The target is a DUF3718 domain-containing protein from Vibrio, and the sequence used may represent a single domain of it.

Target sequence: MGKIIISLLFLTNLSHANEMVNEYKKLSSDFIVEYIKGSDNAKEIALKQLDVDPSDSAALLRLSISLDDKQCKNIKNYYLELGSENEIQDISRAIIQRRCHFK

Starting binder, a 70-residue minibinder: RRRRIVRRRDPRTGLTAIVDLRRGRVLRRDPDIRFVRIEPFVDEDGRERVFIELIGRDGDLLVIRSEPLN

Predicted starting complex, target first:
Amino acid sequence: MGKIIISLLFLTNLSHANEMVNEYKKLSSDFIVEYIKGSDNAKEIALKQLDVDPSDSAALLRLSISLDDKQCKNIKNYYLELGSENEIQDISRAIIQRRCHFK
Amino acid sequence: RRRRIVRRRDPRTGLTAIVDLRRGRVLRRDPDIRFVRIEPFVDEDGRERVFIELIGRDGDLLVIRSEPLN
């Protein structure tokens, strides 16, 4: 009984992980398509990825390059709490700082 | 099969990077280019492409290009 339950949970977890990876890849591709067009949808995709995983440095970079001036107030507290754990976070922070004229 | 090596130059500044599209690697970049973003993606027609963006010292977005992977 316990082995069967563990195996079923493992199988469902693996399938769920594959769906999440596929969805992430599609969102990442869709971001680039929207970003090249200059669409406001680009930043919404980046925000969706960050909502799922706030530590996603790639999604942070996507947000930083697609952010517009109207959102600077909304992200200031987030900006102040950004870490410096890798080069992508450092670059993203610099882009946000420049775009929003943050100190 | 063969290397896809591209040169991307920002026309305003002259800053240049050389990128190996197949390996997703920066082979050379001018010192004032702080970061070269290389990201594979699938376009609206289902074709595989590579997005290239040069980012300058102060977070300037210099060059944006999309290249076929093949």
């Amino acid at each position: 009984m316990g082995k069967i339950i563990i195996s079923l949970l493992f199988l469902t977890n693996l399938s769920h992980a594959n769906e999440m990876v596929n969805e992430y890849k599609k969102l990442s591709s869709d971001f680039i398509v929207e970003y090249i067009k200059g669409s406001d949808n680009a930043k919404e995709i980046a925000l969706k990825q960050l909502d799922v995983d706030p530590s996603d440095s790639a999604a942070l970079l996507r947000l930083s390059i697609s952010l517009d001036d109207k959102q600077c107030k909304n992200i200031k507290n987030y900006y102040l709490e950004l870490g410096s754990e890798n080069e992508i976070q450092d670059i993203s922070r610099a882009i946000i700082q420049r775009r929003c004229h943050f100190k | 099969r063969r290397r896809r090596i591209v040169r991307r130059r920002d026309p305003r500044t002259g800053l240049t990077a050389i990128v190996d599209l197949r390996r997703g690697r920066v082979l050379r970049r001018d010192p004032d280019i702080r970061f070269v973003r290389i990201e594979p993606f699938v376009d609206e027609d289902g074709r595989e492409r590579v997005f290239i963006e040069l980012i300058g010292r102060d977070g300037d977005l210099l060059v944006i290009r999309s290249e076929p992977l093949n």

The site is helical. The target's Ile32, Val33, Tyr35, Ile36, Leu61, Ile65, Ile91 and Ile95 offer a largely hydrophobic surface, accompanied by the basic Lys37, Arg62, Arg98 and Arg99. The binder meets it mainly through strands 4 to 6 and their loops, and the starting binder is the first working design. All structures and binding effects here are computed, and none has been tested by experiment.

## Mutant 1: position 34

Histidine in place of the binder's Arg34 makes binding much less likely, by the model. In the working design, this strand 4 arginine lies against the target's Ile91. Histidine may be too short to cover that residue, but the mutant cannot be placed reliably, so its contacts are unknown.

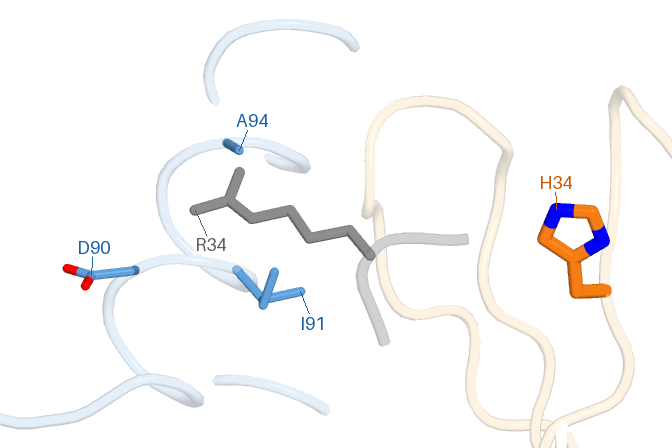
Histidine in place of Arg34, overlaid on the earlier pose near the target's Asp90, Ile91 and Ala94, with the old side chain gray, the new one orange and target residues blue. Each close-up shows one of several predicted models, with close polar atoms joined by dashes; a bond that most other predictions lack is treated as absent in the text.

## Mutant 2: positions 41, 53 and 58

With isoleucine in place of Phe41, aspartate in place of Glu53 and glutamate in place of Asp58, the binder is predicted to form a far less stable complex. Phe41 covers the target's Ser29, Ile32, Val33 and Ile36, Glu53 hydrogen-bonds to the target's Tyr35, and Asp58 is peripheral. Losing the ring or shortening the acid could each matter, but no dependable pose emerges to distinguish them.

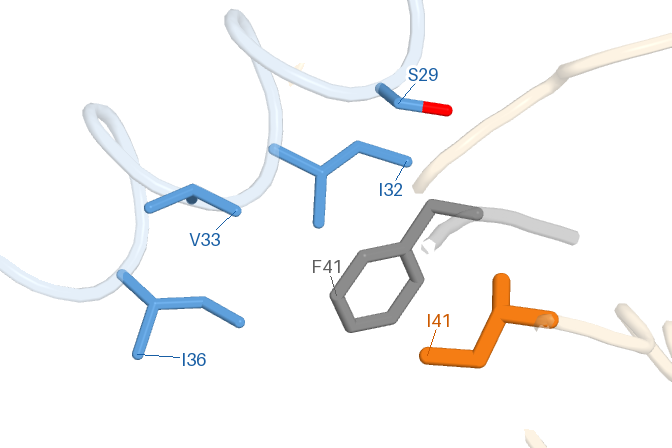
Isoleucine in place of Phe41, overlaid on the earlier pose beside the target's Ser29, Ile32, Val33 and Ile36.

## Mutant 3: positions 37, 39 and 51

Histidine in place of Arg37, with alanine in place of both Glu39 and Phe51, is predicted to be severely damaging. The binder's Arg37 rests on the target's Leu61, Glu39 forms a salt bridge with the target's Arg62, and Phe51 covers the target's Ile32, Tyr35 and Ile36. The alanines remove a charge and a broad nonpolar surface together, which may explain why the binder finds no settled position.

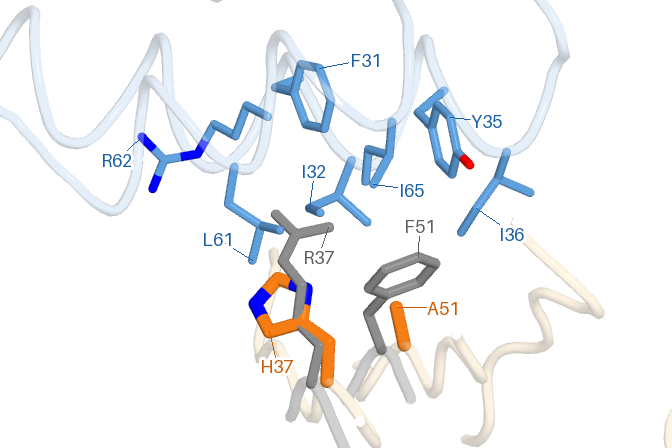
Histidine in place of Arg37 and alanine in place of Phe51, with the target's Ile32, Tyr35, Ile36, Leu61 and Arg62.

## Mutant 4: positions 42, 44 and 61

This mutant carries glutamate in place of Val42 and aspartate in place of both Glu44 and Leu61, and the model finds it far less likely to bind. Val42 bonds through its backbone to the target's Ser29, Glu44 pairs with the target's Lys37, and the binder's Leu61 touches the target's Ile65. A charge at that last, nonpolar contact is plausibly costly, although the mutant's placement is too uncertain to confirm this.

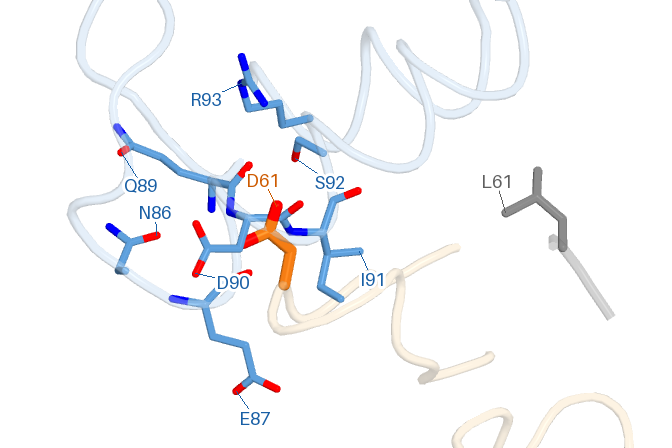
Aspartate in place of the binder's Leu61, overlaid on the earlier pose with the target's Glu87, Asp90, Ile91 and Arg93.

## Mutant 5: positions 35, 51 and 59

Leucine in place of both Phe35 and Phe51, with tyrosine in place of Gly59, is predicted to destabilize the complex greatly. The binder's Phe35 sits on the target's Ile91, and Gly59 only grazes the target's Ile95 and Arg98. Both leucines offer less surface than the rings they replace, while tyrosine adds bulk to a loop. Without a credible pose, the cause remains open.

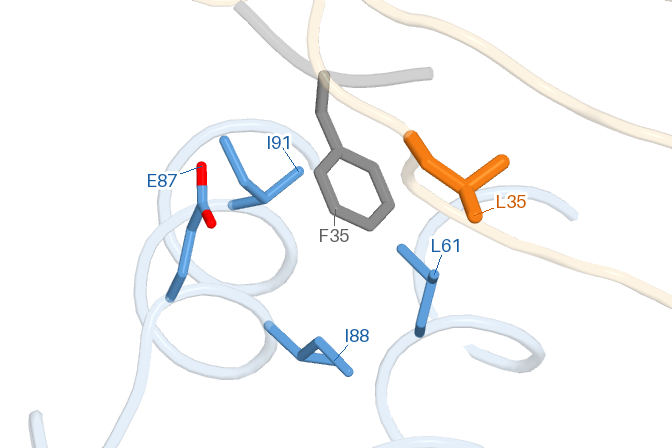
Leucine in place of Phe35, overlaid on the earlier pose near the target's Leu61, Glu87, Ile88 and Ile91.

## Mutant 6: positions 39, 43 and 60

Aspartate in place of Glu39, asparagine in place of Asp43 and lysine in place of Asp60 together make binding much less likely, by the model. Glu39 and Asp60 form salt bridges with the target's Arg62 and Arg98, respectively, while Asp43 only brushes the target's Val33. Shortening one acid and reversing the charge of another could undo both bridges, though the mutant's arrangement is unresolved.

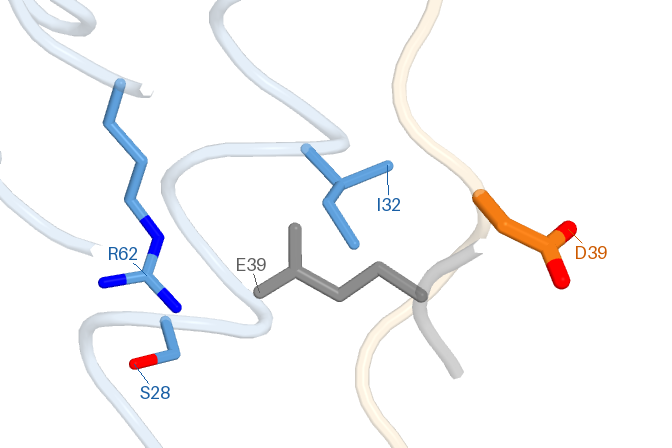
Aspartate in place of Glu39, with the target's Ser28, Ile32 and Arg62.

## Mutant 7: position 40

Valine in place of the binder's Pro40 is predicted to be highly damaging. The proline makes only glancing contact with the target's Ile32, so contacts do not explain the loss of a reliable pose. Its constrained backbone may help orient the neighboring Glu39 and Phe41 on strand 4.

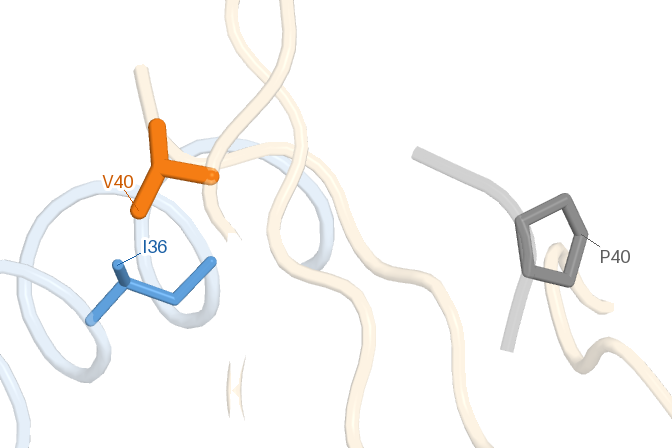
Valine in place of Pro40, overlaid on the earlier pose near the target's Ile36.

## Mutant 8: position 64

Tryptophan in place of the binder's Ile64 sharply destabilizes the predicted complex. From strand 6, the isoleucine leans on the target's Tyr35. The mutant has no well-defined placement, perhaps because the much larger indole does not fit there.

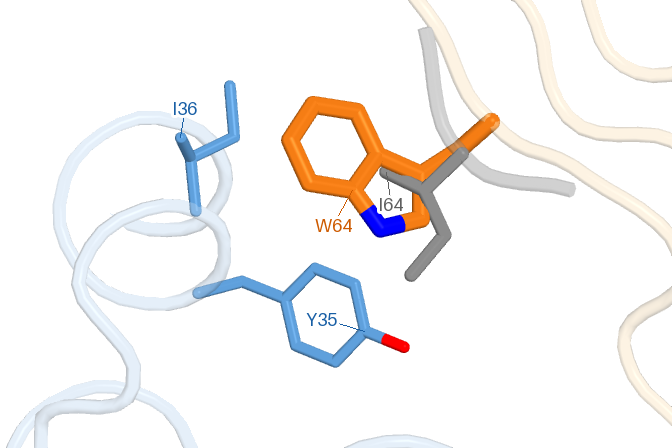
Tryptophan in place of Ile64, with the target's Tyr35 and Ile36.

## Mutant 9: position 39

With lysine in place of Glu39, the binder is far less likely to bind, by the model. The glutamate touches the target's Ile32 and pairs with its Arg62, which would be expected to repel lysine. No trustworthy pose remains. Together with the alanine and aspartate mutants, which carry other mutations too, this suggests a need for both negative charge and reach.

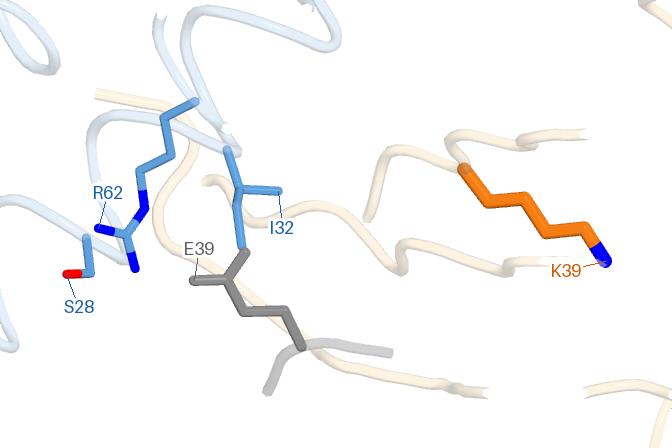
Lysine in place of Glu39, with the target's Ser28, Ile32 and Arg62.

## Mutant 10: positions 3, 8 and 24

Glutamate in place of Arg3, valine in place of Arg8 and proline in place of Gly24 are together predicted to stabilize the complex greatly. None of these binder positions contacts the target consistently, before or after, although Ile64 gains a contact with the target's Ile36.

The benefit is therefore probably indirect. Valine suits strand 1, proline can stiffen a loop, and replacing the arginines reduces the positive charge of an arginine-rich binder facing a site with basic residues. Their individual contributions cannot be separated. All three mutations enter the working design.

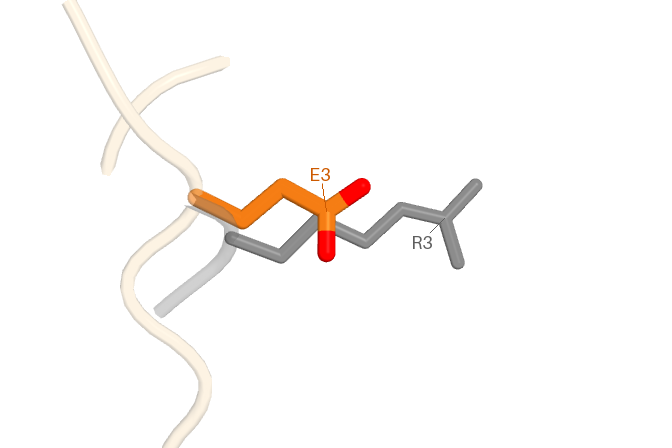
Glutamate in place of Arg3, with no target residue near enough to be drawn.

## Mutant 11: position 44

Aspartate in place of the binder's Glu44 is predicted to be tolerated, with essentially no change. The shorter acid keeps the salt bridge to the target's Lys37. It gives up contact with the target's Val33 but also escapes the like charge of the target's Glu34, and these effects may cancel. The working design keeps glutamate.

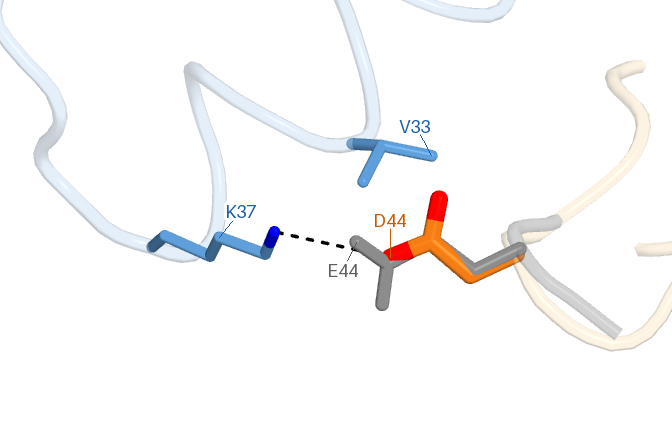
Aspartate in place of Glu44, with the target's Val33 and Lys37.

## Mutant 12: positions 28, 51 and 61

Serine in place of Arg28, leucine in place of Phe51 and aspartate in place of Leu61 are predicted to be very damaging in combination. The binder's position 28 stays clear of the target. Leu51 still reaches the target's Ile32 and Ile36 but loses its Tyr35. Asp61 trades packing on the target's Ile65 and Ile95 for a hydrogen bond to Tyr35 and a salt bridge to Arg99.

Elsewhere, the binder's Ile55 and Asp60 lose their packing on the target's Ile91 and Arg98, and Ile64 shifts from the target's Ile36 to Tyr35. The new polar contacts apparently cannot repay the lost packing.

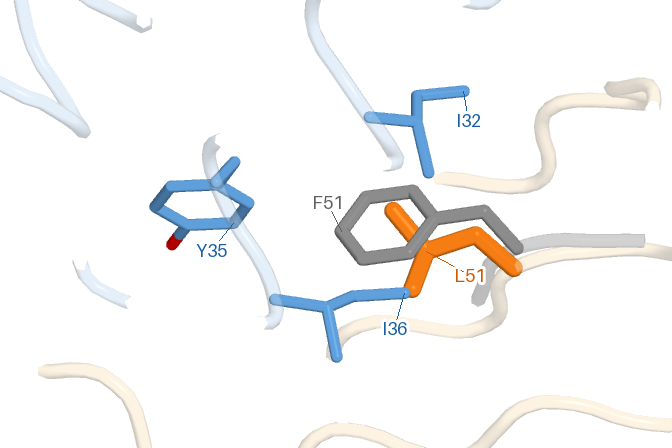
Leucine in place of Phe51, with the target's Ile32, Tyr35 and Ile36.

## Mutant 13: position 37

Phenylalanine in place of the binder's Arg37 is predicted to be advantageous. The arginine lies on the target's Leu61 but brings a positive charge close to its Arg62. Phenylalanine keeps the Leu61 contact, extends to the target's Ile65 and carries no charge, so better packing and relief of repulsion probably both contribute. The binder's Ile64 also moves from the target's Ile36 to Tyr35. The working design adopts this mutation.

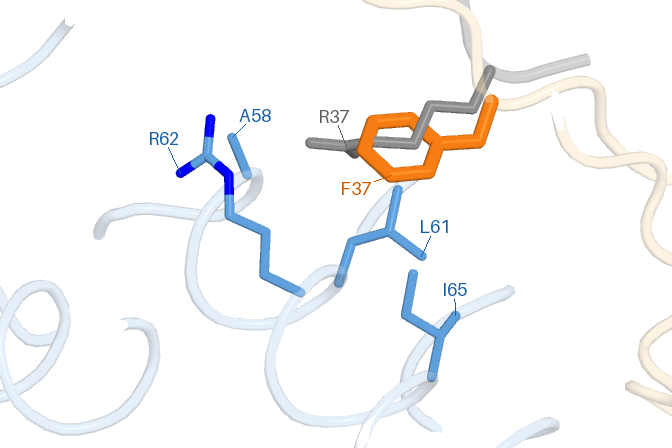
Phenylalanine in place of Arg37, with the target's Ala58, Leu61, Arg62 and Ile65.

## Mutant 14: positions 42, 43 and 51

Tyrosine in place of Val42, isoleucine in place of Asp43 and lysine in place of Phe51 leave the binder much less likely to bind, by the model. Val42 engages the target's Ser29 through its backbone and Asp43 is marginal, whereas Phe51 covers the target's Ile32, Tyr35 and Ile36. Lysine would suit that nonpolar patch poorly, but it is not tested alone and the mutant's position is indeterminate.

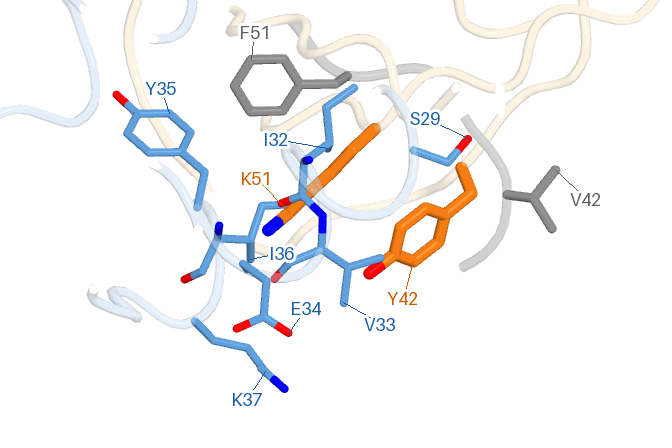
Lysine in place of Phe51 and tyrosine in place of Val42, overlaid on the earlier pose with the target's Ser29, Ile32, Tyr35 and Ile36.

## Mutant 15: position 29

Asparagine in place of the binder's Arg29 is predicted to be neutral. The strand 3 arginine only skims the target's Glu87, and asparagine makes no lasting contact, so little seems to be at stake. A salt bridge appears between the binder's Asp60 and the target's Arg98 without any net benefit. Arginine stays in the working design.

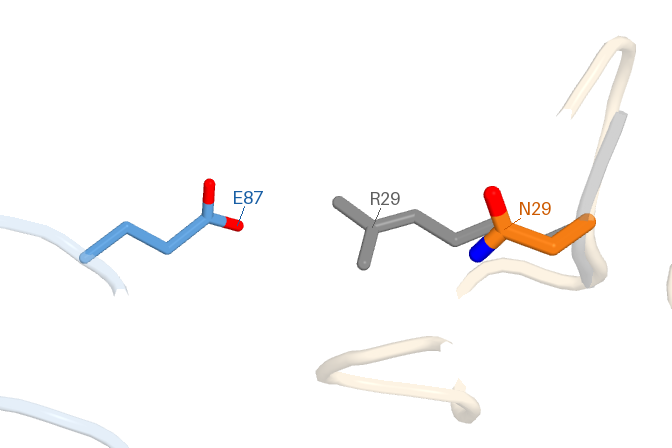
Asparagine in place of Arg29, with the target's Glu87.

## Mutant 16: position 41

Leucine in place of the binder's Phe41 is predicted to destabilize the complex severely. In the working design, the ring spreads over the target's Ser29, Ile32 and Val33. Leucine is also hydrophobic, yet the mutant cannot be positioned with any certainty, suggesting that the ring's size and flat shape matter.

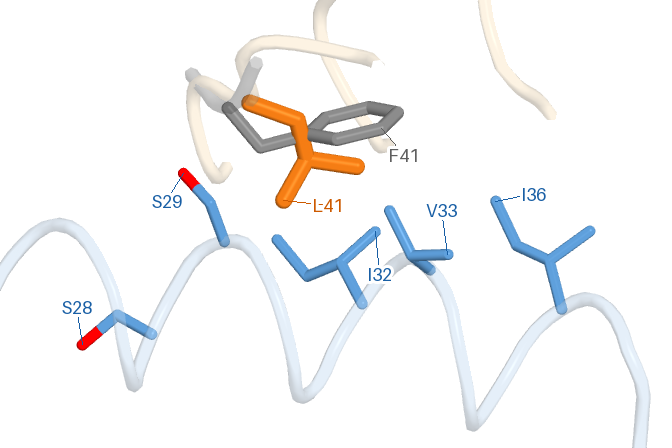
Leucine in place of Phe41, overlaid on the earlier pose beside the target's Ser29, Ile32, Val33 and Ile36.

## Mutant 17: positions 41, 51 and 59

Serine in place of Phe41, isoleucine in place of Phe51 and leucine in place of Gly59 make binding far less likely, by the model. The binder shifts on the target. Ser41 hydrogen-bonds to the target's Ser29 but leaves its Ile32 and Val33, while Ile51 touches the target's Ser28 and Ile32 and abandons Tyr35 and Ile36. Leu59 settles against the target's Ala94, Ile95 and Arg98.

The binder's Phe37 exchanges the target's Ile65 for Ala58 and Ile88, Val42 reaches the target's Lys25, and Glu39 and Glu44 lose their nonpolar contacts. The gains do not appear to compensate for removing both rings.

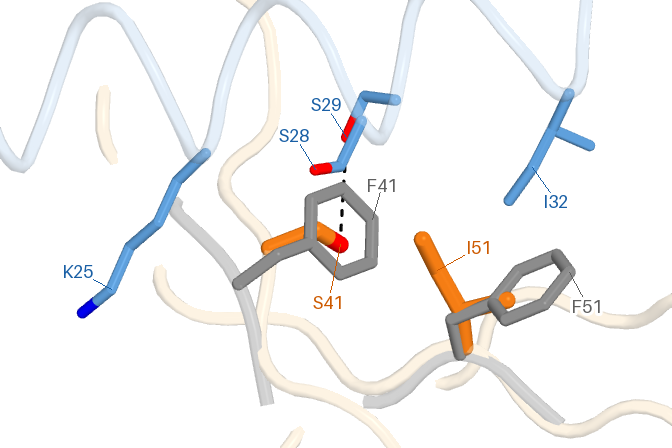
Serine in place of Phe41 and isoleucine in place of Phe51, with the earlier binder overlaid on the new pose near the target's Lys25, Ser28, Ser29 and Ile32.

## The resulting design and the target's preferences

The best design overall is mutant 13, which combines Glu3, Val8, Pro24 and Phe37. By the model, it is far more likely to bind than the starting binder, and its interface is predicted with confidence.

Final sequence: RRERIVRVRDPRTGLTAIVDLRRPRVLRRDPDIRFVFIEPFVDEDGRERVFIELIGRDGDLLVIRSEPLN

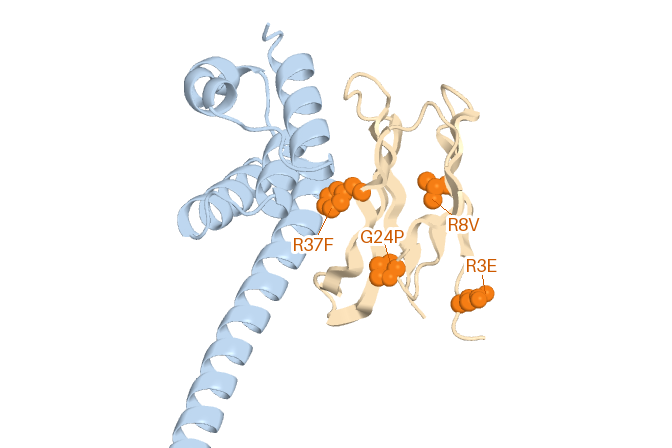
The final complex, with the target pale blue, the binder pale orange and side chains that differ from the start as orange spheres.

The predictions favor broad aromatic side chains over the target's hydrophobic surface. The binder's Phe41 and Phe51 cover the helix bearing the target's Ile32, Phe37 covers the target's Leu61 and Ile65, and Phe35 lies on the target's Leu61, Glu87, Ile88 and Ile91. Single mutations support the rings at 37 and 41, while the evidence at 35 and 51 comes only from combinations. The binder's Arg34, Ile55, Leu61 and Ile64 complete the packing.

Among polar contacts, the predictions favor glutamate at binder position 39 opposite the target's Arg62, and either acid at 44 opposite the target's Lys37. The design also retains hydrogen bonds from Glu53 to the target's Tyr35 and from the Val42 backbone to the target's Ser29. Away from the interface, Glu3, Val8 and Pro24 are favored as a set.

The model disfavors positive charge near the target's Arg62 and, in the binder, smaller replacements for Phe41, histidine at 34, valine at 40 and tryptophan at 64. It also appears to disfavor trading hydrophobic coverage for new polar contacts.